# Reading a nanobody interface on Cas2

The target is the CRISPR-associated endonuclease Cas2 from Fusobacterium, or possibly one domain of it.

Target sequence: MKYIISYDISNNIKRKEFSIFLISNNFIRIQKSIFLGEIKKEFLLEKTLIFNSFLNNKNDSLFICPLCCEDLYKSYFLGKTFDLDNFDSFKQFILF

Starting nanobody (VHH): EVQLVESGGGLVQAGGSLRLSCVASGIPFEEDALAWYRQPPGNERDWVATIWGTKTMYADSVKGRFTVSRDNAKNTLYLQMNSLEPEDTATYYCWDYDTDIWGQGTLVTVSS

Folding the sequences together gives this model.
């Protein structure tokens, strides 16, 4: 299943560590703090314990949203597209 | 201004070794997180290894066989690839996380 992971992490080092961790789990950066990836539900539950370890104050937050393929195909993306052109699984974003 | 240029790819027999280089310009090389990716023919681009400060991270498929390193004086990122297998055949790319700049890639072909 595809997921969007969006985060607001105040510590600069932890924020970079979290993004590198997402990259090592085959998530693709679509904005500075927003990643898109495909993962099984069982594996996602296991990863949520690790995700919490990056949140070290009350001001940090993590948003994880499942996406079906139909909703992804209907999505719009304007401006900088980061690495989308380099990953075939995500080519179908609409650009203006 | 920012450029990443890979080299060192080629044809190698299974079990052999290659060292890839990525020369960087226009970045604060020592401070940046740098990574290797590979794209097998007809497949998605996959993460291989990352170096940031003293930390190195590897994909499970290459752990123990590949080593990422850097020479800060030469602004050069390396990937030492040992015990190569046909499944390692891919175009290898270097990538700078902080600038989101990719190299043009270098082809590695591992024959059986």
């Amino acid at each position: 299943m595809k997921y969007i992971i969006s985060y607001d992490i105040s510590n600069n080092i932890k924020r970079k560590e979290f993004s590198i961790f997402l990259i090592s789990n085959n998530f693709i950066r679509i904005q500075k703090s927003i990643f898109l990836g495909e993962i099984k539900k069982e594996f996602l539950l296991e990863k949520t314990l690790i995700f919490n370890s990056f949140l070290n104050n009350k001001n940090d937050s993590l948003f994880i949203c499942p996406l079906c393929c139909e909703d992804l195909y209907k999505s719009y993306f304007l401006g900088k597209t980061f690495d989308l052109d380099n990953f075939d699984s995500f080519k179908q974003f609409i650009l203006f | 201004e920012v450029q990443l240029v890979e080299s060192g790819g080629g044809l190698v027999q299974a079990g052999g070794s290659l060292r890839l280089s990525c020369v960087a310009s226009g970045i604060p090389f020592e401070e940046d997180a740098l990574a290797w990716y590979r794209q097998p023919p007809g497949n998605e681009r996959d993460w291989v290894a990352t170096i940031w400060g003293t930390k190195t991270m590897y994909a499970d498929s290459v752990k123990g066989r590949f080593t990422v390193s850097r020479d800060n004086a030469k602004n050069t990122l390396y990937l030492q690839m040992n015990s190569l297998e046909p499944e390692d055949t891919a175009t290898y790319y270097c990538w700078d996380y902080d600038t989101d700049i990719w190299g043009q890639g270098t082809l590695v072909t591992v024959s059986s």

The site includes a helical face of the target, where the hydrophobic I13, I20 and I23 lie among K16, E17, S19 and S24. It also takes in R29 on a strand and a stretch from F82 to S89. The binder meets the helical face mainly with its CDR loops, and the other stretch with CDR3 and framework residues. Numbering is sequential along each chain, with no antibody scheme applied.

All structures and binding outcomes here are predictions, with no measured affinities behind them. Every mutation is in the binder, and each mutant is built from and compared with the incumbent, the best design so far.

## The CDR3 aspartates

Problem: D100 in CDR3 rests on target F82, close to the like charge of target D83. What does D100->W do?

Solution: It ranks far worse, and the binder has no reliable predicted placement. Tryptophan removes the charge but may be too bulky here.

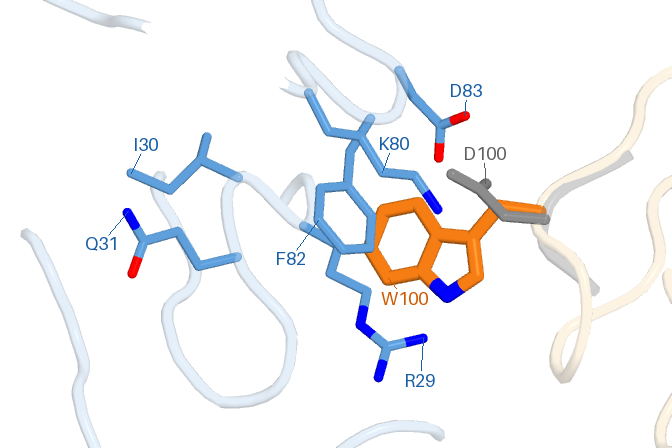
D100->W laid onto the earlier pose near target R29, F82 and D83, with the old side chain gray, the new one orange and target residues blue. Each close-up shows one of several predicted models, with close polar atoms joined by dashes; the text goes by what most predictions agree on, which may be fewer bonds.

Problem: D98, also in CDR3, forms a salt bridge with target K16. How does D98->G fare?

Solution: The mutation is predicted to be very harmful, leaving no trustworthy pose. Glycine cannot pair with the lysine and may also loosen the loop.

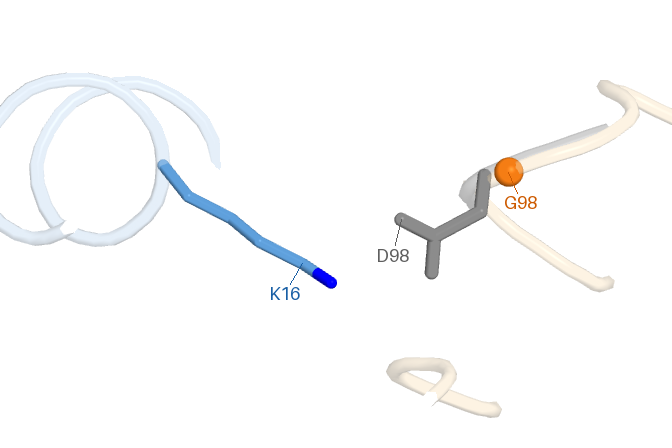
D98->G laid onto the earlier pose beside target K16.

Problem: What happens with D100->T, which puts a small, neutral residue where aspartate meets target F82?

Solution: The mutant comes out behind in the prediction, with its placement uncertain. Removing the charge near target D83 is apparently not enough.

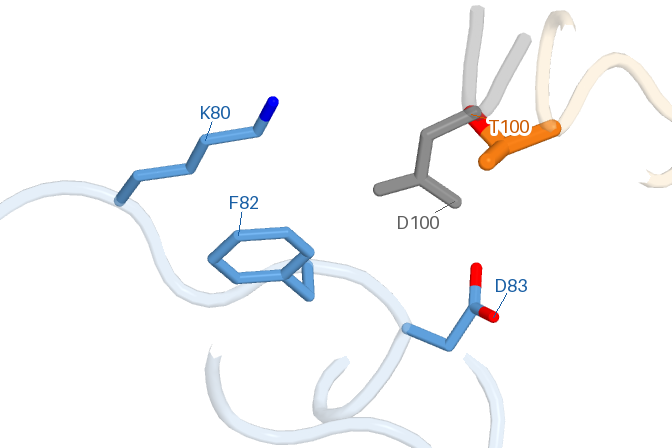
D100->T with target K80, F82 and D83.

## The helical face

Problem: W52 in CDR2 lies against target K16, E17 and I20. What is the effect of W52->Y?

Solution: It ranks worse and yields no dependable pose. Tryptophan's broader ring probably covers this part of the helix better.

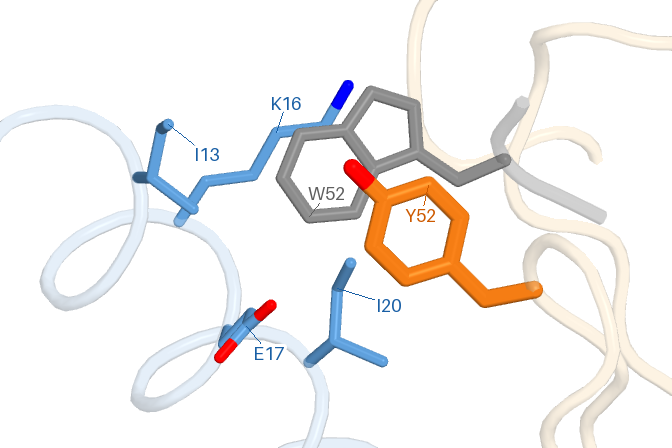
W52->Y with target I13, K16, E17 and I20.

Problem: Y97 in CDR3 touches target K16, S19, I23 and R29, and hydrogen-bonds to S19. Where does Y97->Q land?

Solution: This mutant comes out ahead in the prediction and becomes the incumbent. Q97 keeps the bond to target S19 and the contact with I23, while its backbone gains a hydrogen bond to R29. A slimmer polar side chain may let the loop settle more comfortably.

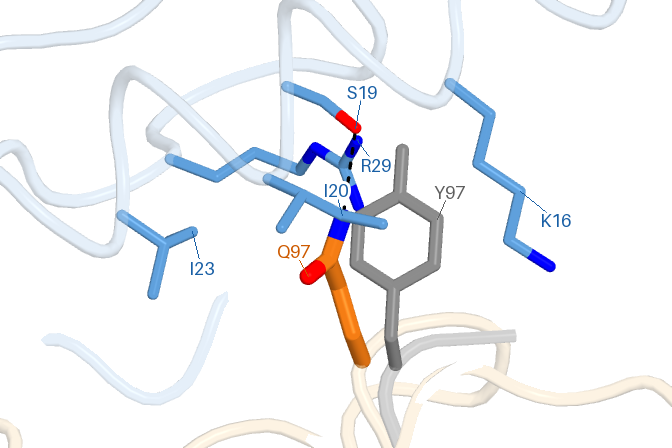
Y97->Q with target K16, S19, I20, I23 and R29.

Problem: In CDR2, G53 has no consistent target contact, K55 forms a salt bridge with target E17, and M57 now only grazes target I20 and S24. What do G53->R, K55->L and M57->L do together?

Solution: The trio ranks better, and all three are carried forward with Q97. L55 trades the salt bridge for contact with target I20, which the binder's T50 now reaches too. R53 brushes target I13, and L57 stays peripheral. More hydrophobic cover over I20 is a plausible reason, though no single mutation can be credited.

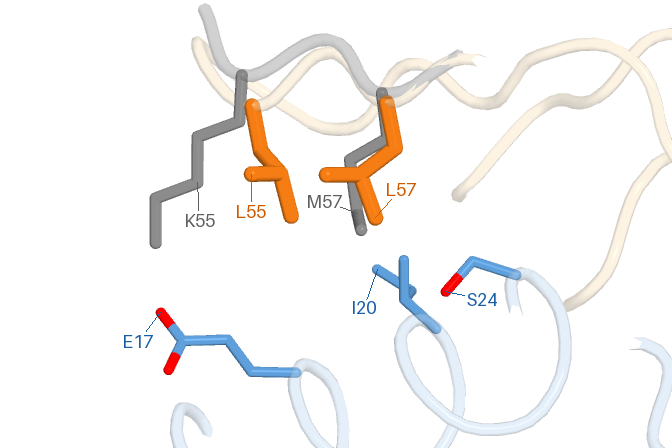
M57->L and K55->L with target E17, I20 and S24.

Problem: D32 in CDR1 skims target K16, and L55 sits on target I20. D100 rests on target F82 and now hydrogen-bonds to the backbone of D83. How about D32->S, L55->Y and D100->F?

Solution: The combination is predicted to be harmful. S32 has no stable contact, Y55 covers target E17 and I20, and F100 lies against target F82 and D83 without the hydrogen bond. The binder's E31 also loses its backbone bond to target K16. Added packing may not repay the lost polar contacts, but the mutations' effects cannot be separated.

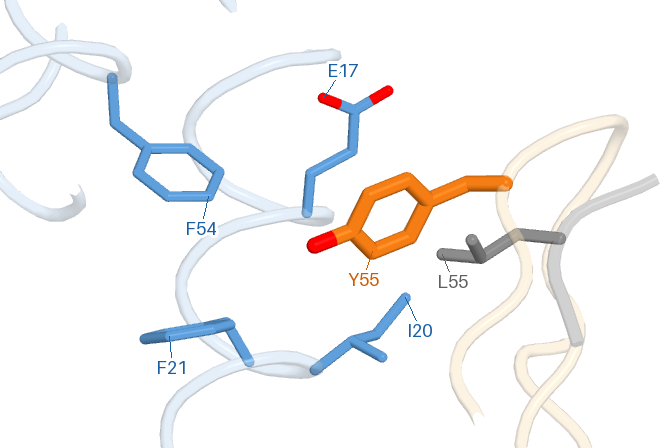
L55->Y with target E17, I20, F21 and F54.

Problem: D32 lightly touches target K16, L57 grazes target I20 and S24, and Q97 bonds to target S19 and R29. What follows from D32->P, L57->G and Q97->E?

Solution: The mutant falls far behind in the prediction and adopts a different pose. E97 keeps the bond to target S19 and forms a salt bridge with R29, while P32 and G57 make only faint contact. Proline and glycine could both disturb the backbone, so the glutamate cannot be singled out.

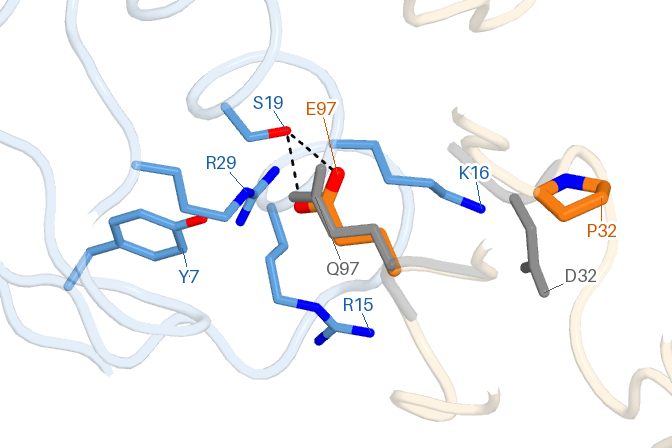
Q97->E and D32->P with target Y7, R15, K16, S19 and R29, the old binder laid onto the new pose.

Problem: D98 pairs with target K16. What does the neutral amide of D98->Q make of that position?

Solution: It ranks far worse, with no convincing pose. Glutamine can form hydrogen bonds, so this result, alongside glycine's, suggests that the negative charge matters.

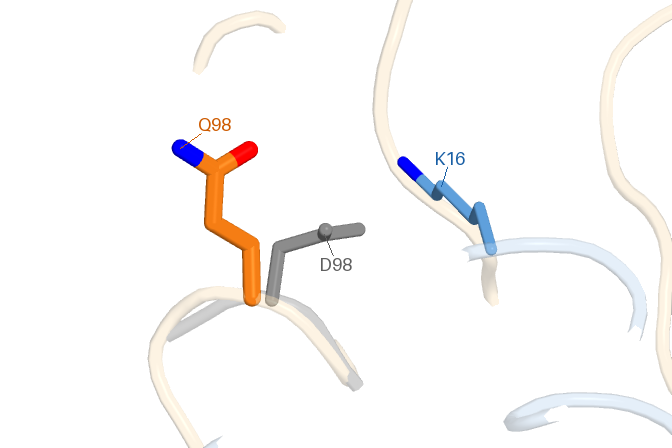
D98->Q laid onto the earlier pose beside target K16.

Problem: L57 only just reaches target I20 and S24. How does the larger ring of L57->Y fare?

Solution: The prediction puts it behind the incumbent. Y57 gains contact with target I20, but the binder's L55 loses it. The two side chains may be competing for the same surface.

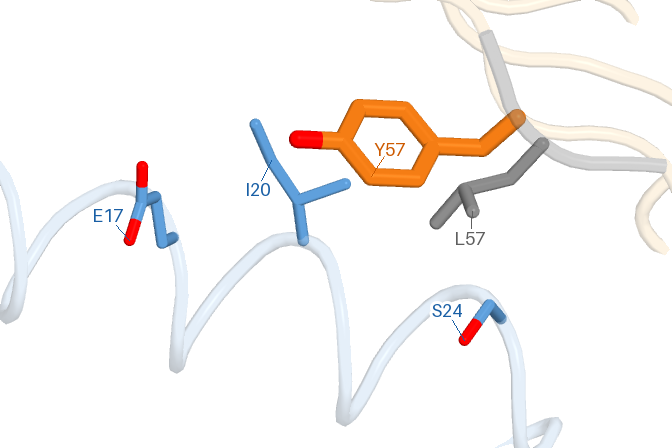
L57->Y with target E17, I20 and S24.

## CDR3 between K16 and the F82 loop

Problem: E31 in CDR1 bonds through its backbone to target K16, with which D98 forms its salt bridge. D100 meets target F82 and the backbone of D83. What comes of E31->Q, D98->E and D100->M?

Solution: Together they rank worse. E98 preserves the salt bridge, but Q31 only brushes target K16. M100 lies against target R29, F82 and D83 without hydrogen bonding, and the binder's Q97 loses its backbone bond to R29. Those losses may outweigh the bonds that the binder's W95 and W102 gain to target D83, though the responsible mutation is unclear.

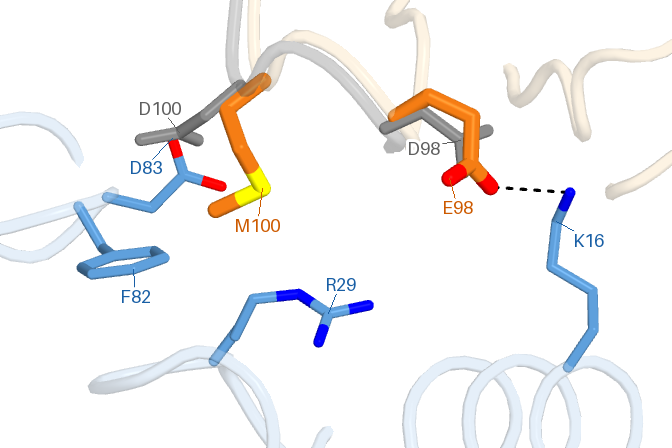
D100->M and D98->E with target K16, R29, F82 and D83.

Problem: D100 touches target F82 and bonds to the backbone of the acidic D83. What does D100->N change?

Solution: It is predicted to be helpful, and N100 joins the incumbent. The asparagine hydrogen-bonds to the backbone of target F82 and to D83 and N86. It keeps aspartate's shape, sheds the like charge and adds a hydrogen-bond donor, a combination that threonine and the larger residues lack.

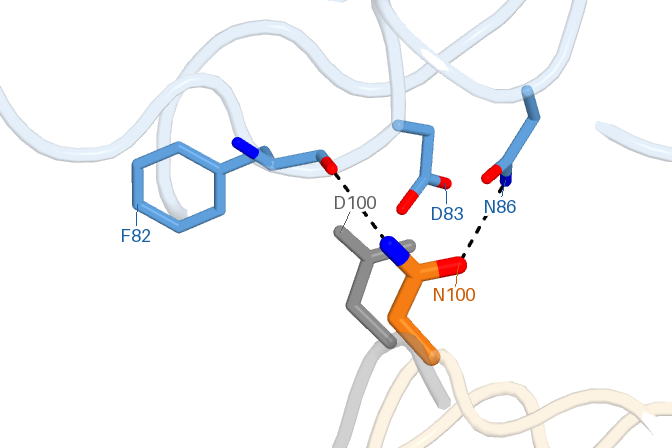
D100->N with target F82, D83 and N86.

Problem: With N100 in place, D98 still pairs with target K16. What about the small hydroxyl of D98->S?

Solution: This mutant ranks far worse. S98 holds no lasting contact, the pose shifts, and the binder's E31 loses its backbone bond to target K16. The salt bridge may help fix the position of the whole nanobody.

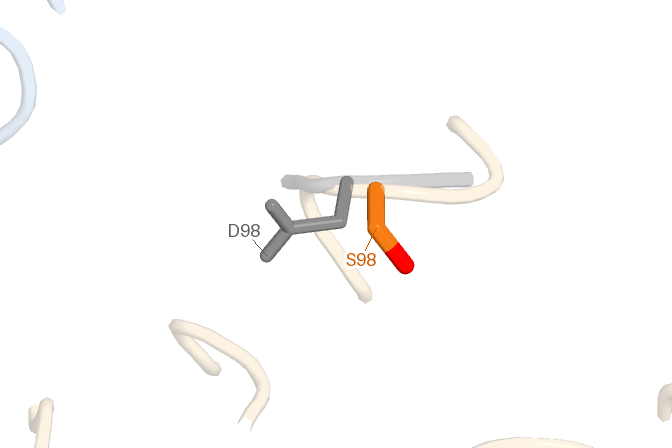
D98->S with the old binder laid onto the new pose and no target residue near enough to draw.

Problem: Q97 hydrogen-bonds to target S19 and leans on I23. How does Q97->L compare?

Solution: The prediction finds it strongly harmful. L97 keeps the contact with target I23 but cannot bond to S19, and the binder's W102 loses its bond to target N86. This position probably needs a polar tip.

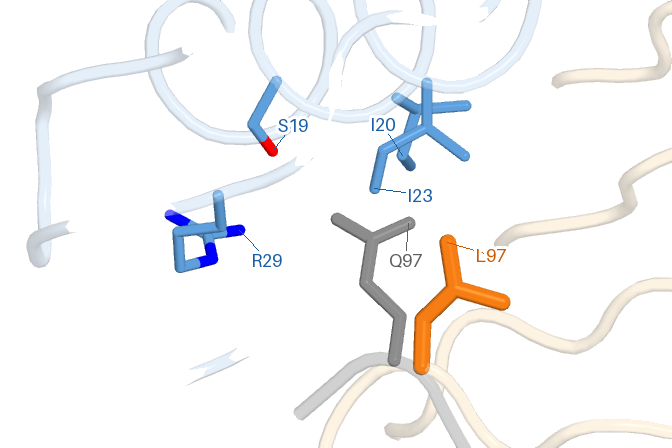
Q97->L with target S19, I20, I23 and R29.

## CDR1 and CDR2 around I20

Problem: A33 in CDR1 sits against target I20, while D32 skims target K16 and L57 skims I20 and S24. What happens with D32->E, A33->V and L57->F?

Solution: The mutant comes out far behind in the prediction, without a reliable placement. All three side chains grow, so crowding is plausible, but its source is unresolved.

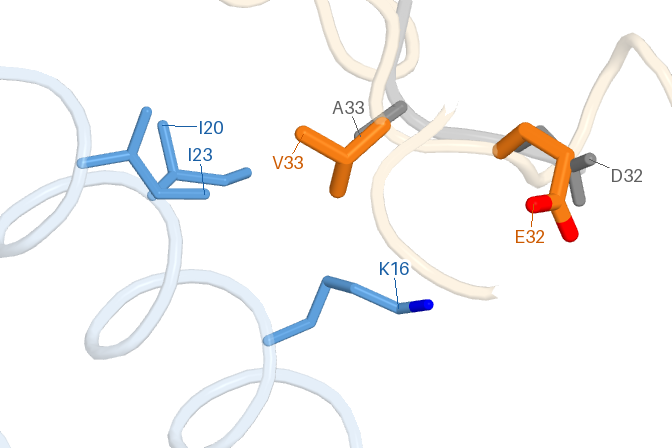
A33->V and D32->E with target K16, I20 and I23.

Problem: E31's backbone bonds to target K16, W52 now spans target I13, K16, E17 and I20, and L57 lies at the edge of I20 and S24. What do E31->K, W52->Y and L57->F bring?

Solution: They rank far worse. K31 keeps the backbone bond, though it puts a positive charge near target K16. Y52 misses target I13, and F57 reaches I20 as the binder's L55 leaves it. This echoes the separate tyrosine mutants at 52 and 57, so several costs may be adding up.

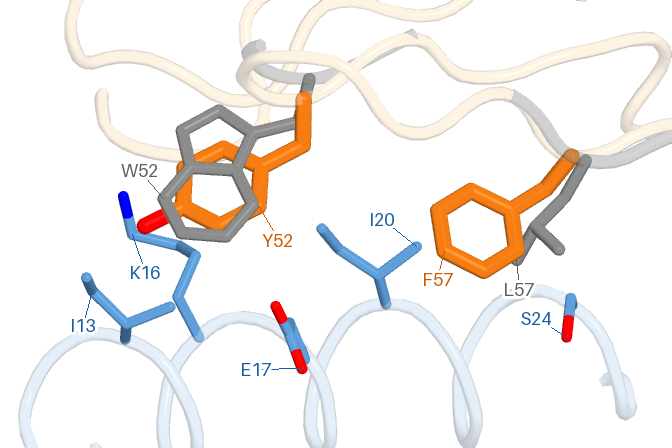
W52->Y and L57->F with target I13, K16, E17, I20 and S24.

## Around D83, N86 and I23

Problem: N100 hydrogen-bonds to target D83, N86 and the backbone of F82. What is the result of N100->E?

Solution: It is predicted to be harmful. E100 forms a salt bridge with target K80 and touches F82, but gives up asparagine's hydrogen bonds. The new pairing apparently cannot offset that loss and the return of an acid near target D83.

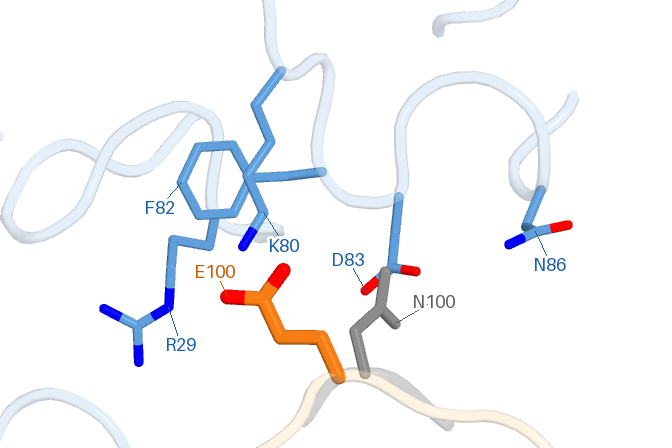
N100->E with target R29, K80, F82, D83 and N86.

Problem: W95 in CDR3 rests on target I23. Where does W95->F stand?

Solution: It ranks worse than the incumbent. F95 contacts target D83 instead of I23. The binder's N100 loses its bonds to target N86 and the F82 backbone, and W102 loses its bond to N86. Tryptophan may help hold these neighbours in position.

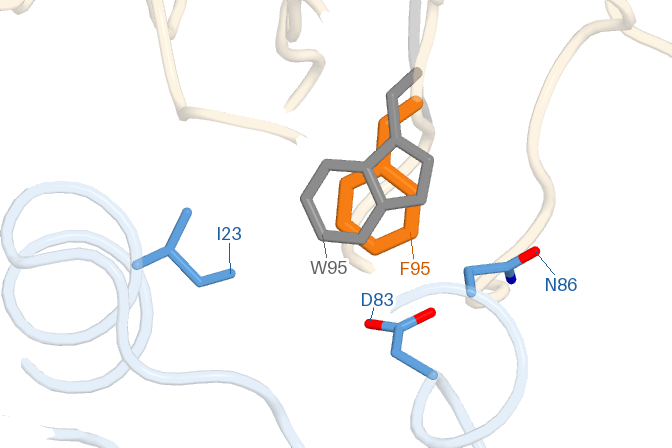
W95->F with target I23, D83 and N86.

Problem: T50 in CDR2 lies against target I20. What does T50->Y do?

Solution: The prediction places it far behind, with no dependable pose. There is probably too little room for a ring where threonine already meets the helix.

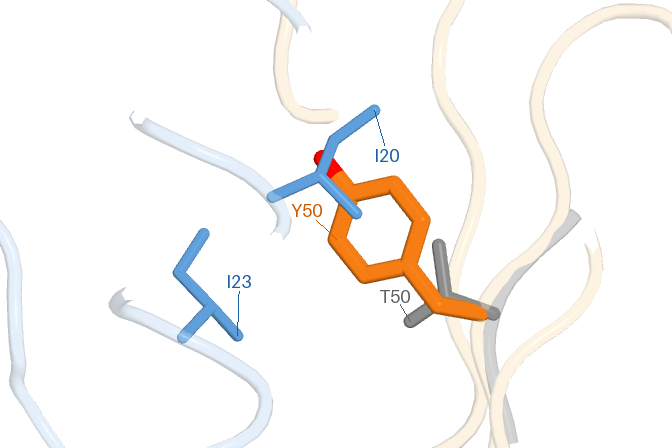
T50->Y with target I20 and I23.

## What this target wants from a binder

The best design carries G53->R, K55->L, M57->L, Y97->Q and D100->N. It ranks far better than the starting nanobody, and its interface is predicted with confidence.

Best design: EVQLVESGGGLVQAGGSLRLSCVASGIPFEEDALAWYRQPPGNERDWVATIWRTLTLYADSVKGRFTVSRDNAKNTLYLQMNSLEPEDTATYYCWDQDTNIWGQGTLVTVSS

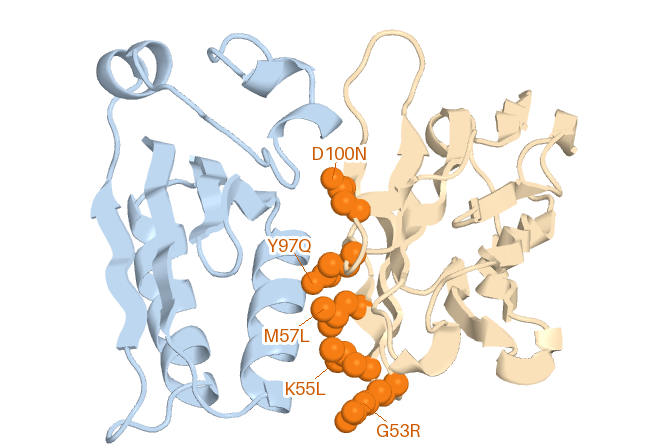
The whole final complex, with the target pale blue, the binder pale orange and side chains that differ from the start as orange spheres.

The predictions favor close, uncrowded cover of the target's hydrophobic helical face. The binder's A33, T50, W52 and L55 surround target I20, and W95 meets I23. Tryptophan is preferred to the smaller rings tried at 52 and 95. The framework residues Y37, E44, W47 and W102 complete the interface, but their importance is untested.

In CDR3, the predictions favor specific polar partners: an acid at 98 for target K16, glutamine at 97 for target S19 and I23, and asparagine at 100 for target F82, D83 and N86. Aspartate is the best-supported acid at 98, since glutamate appears only in a combination that ranks worse.

They argue against a neutral residue at 98, leucine at 97, acidic or bulky hydrophobic residues at 100, and aromatic rings at 50 or 57. Even a new salt bridge or extra packing tends to rank worse here when existing contacts are lost along the way.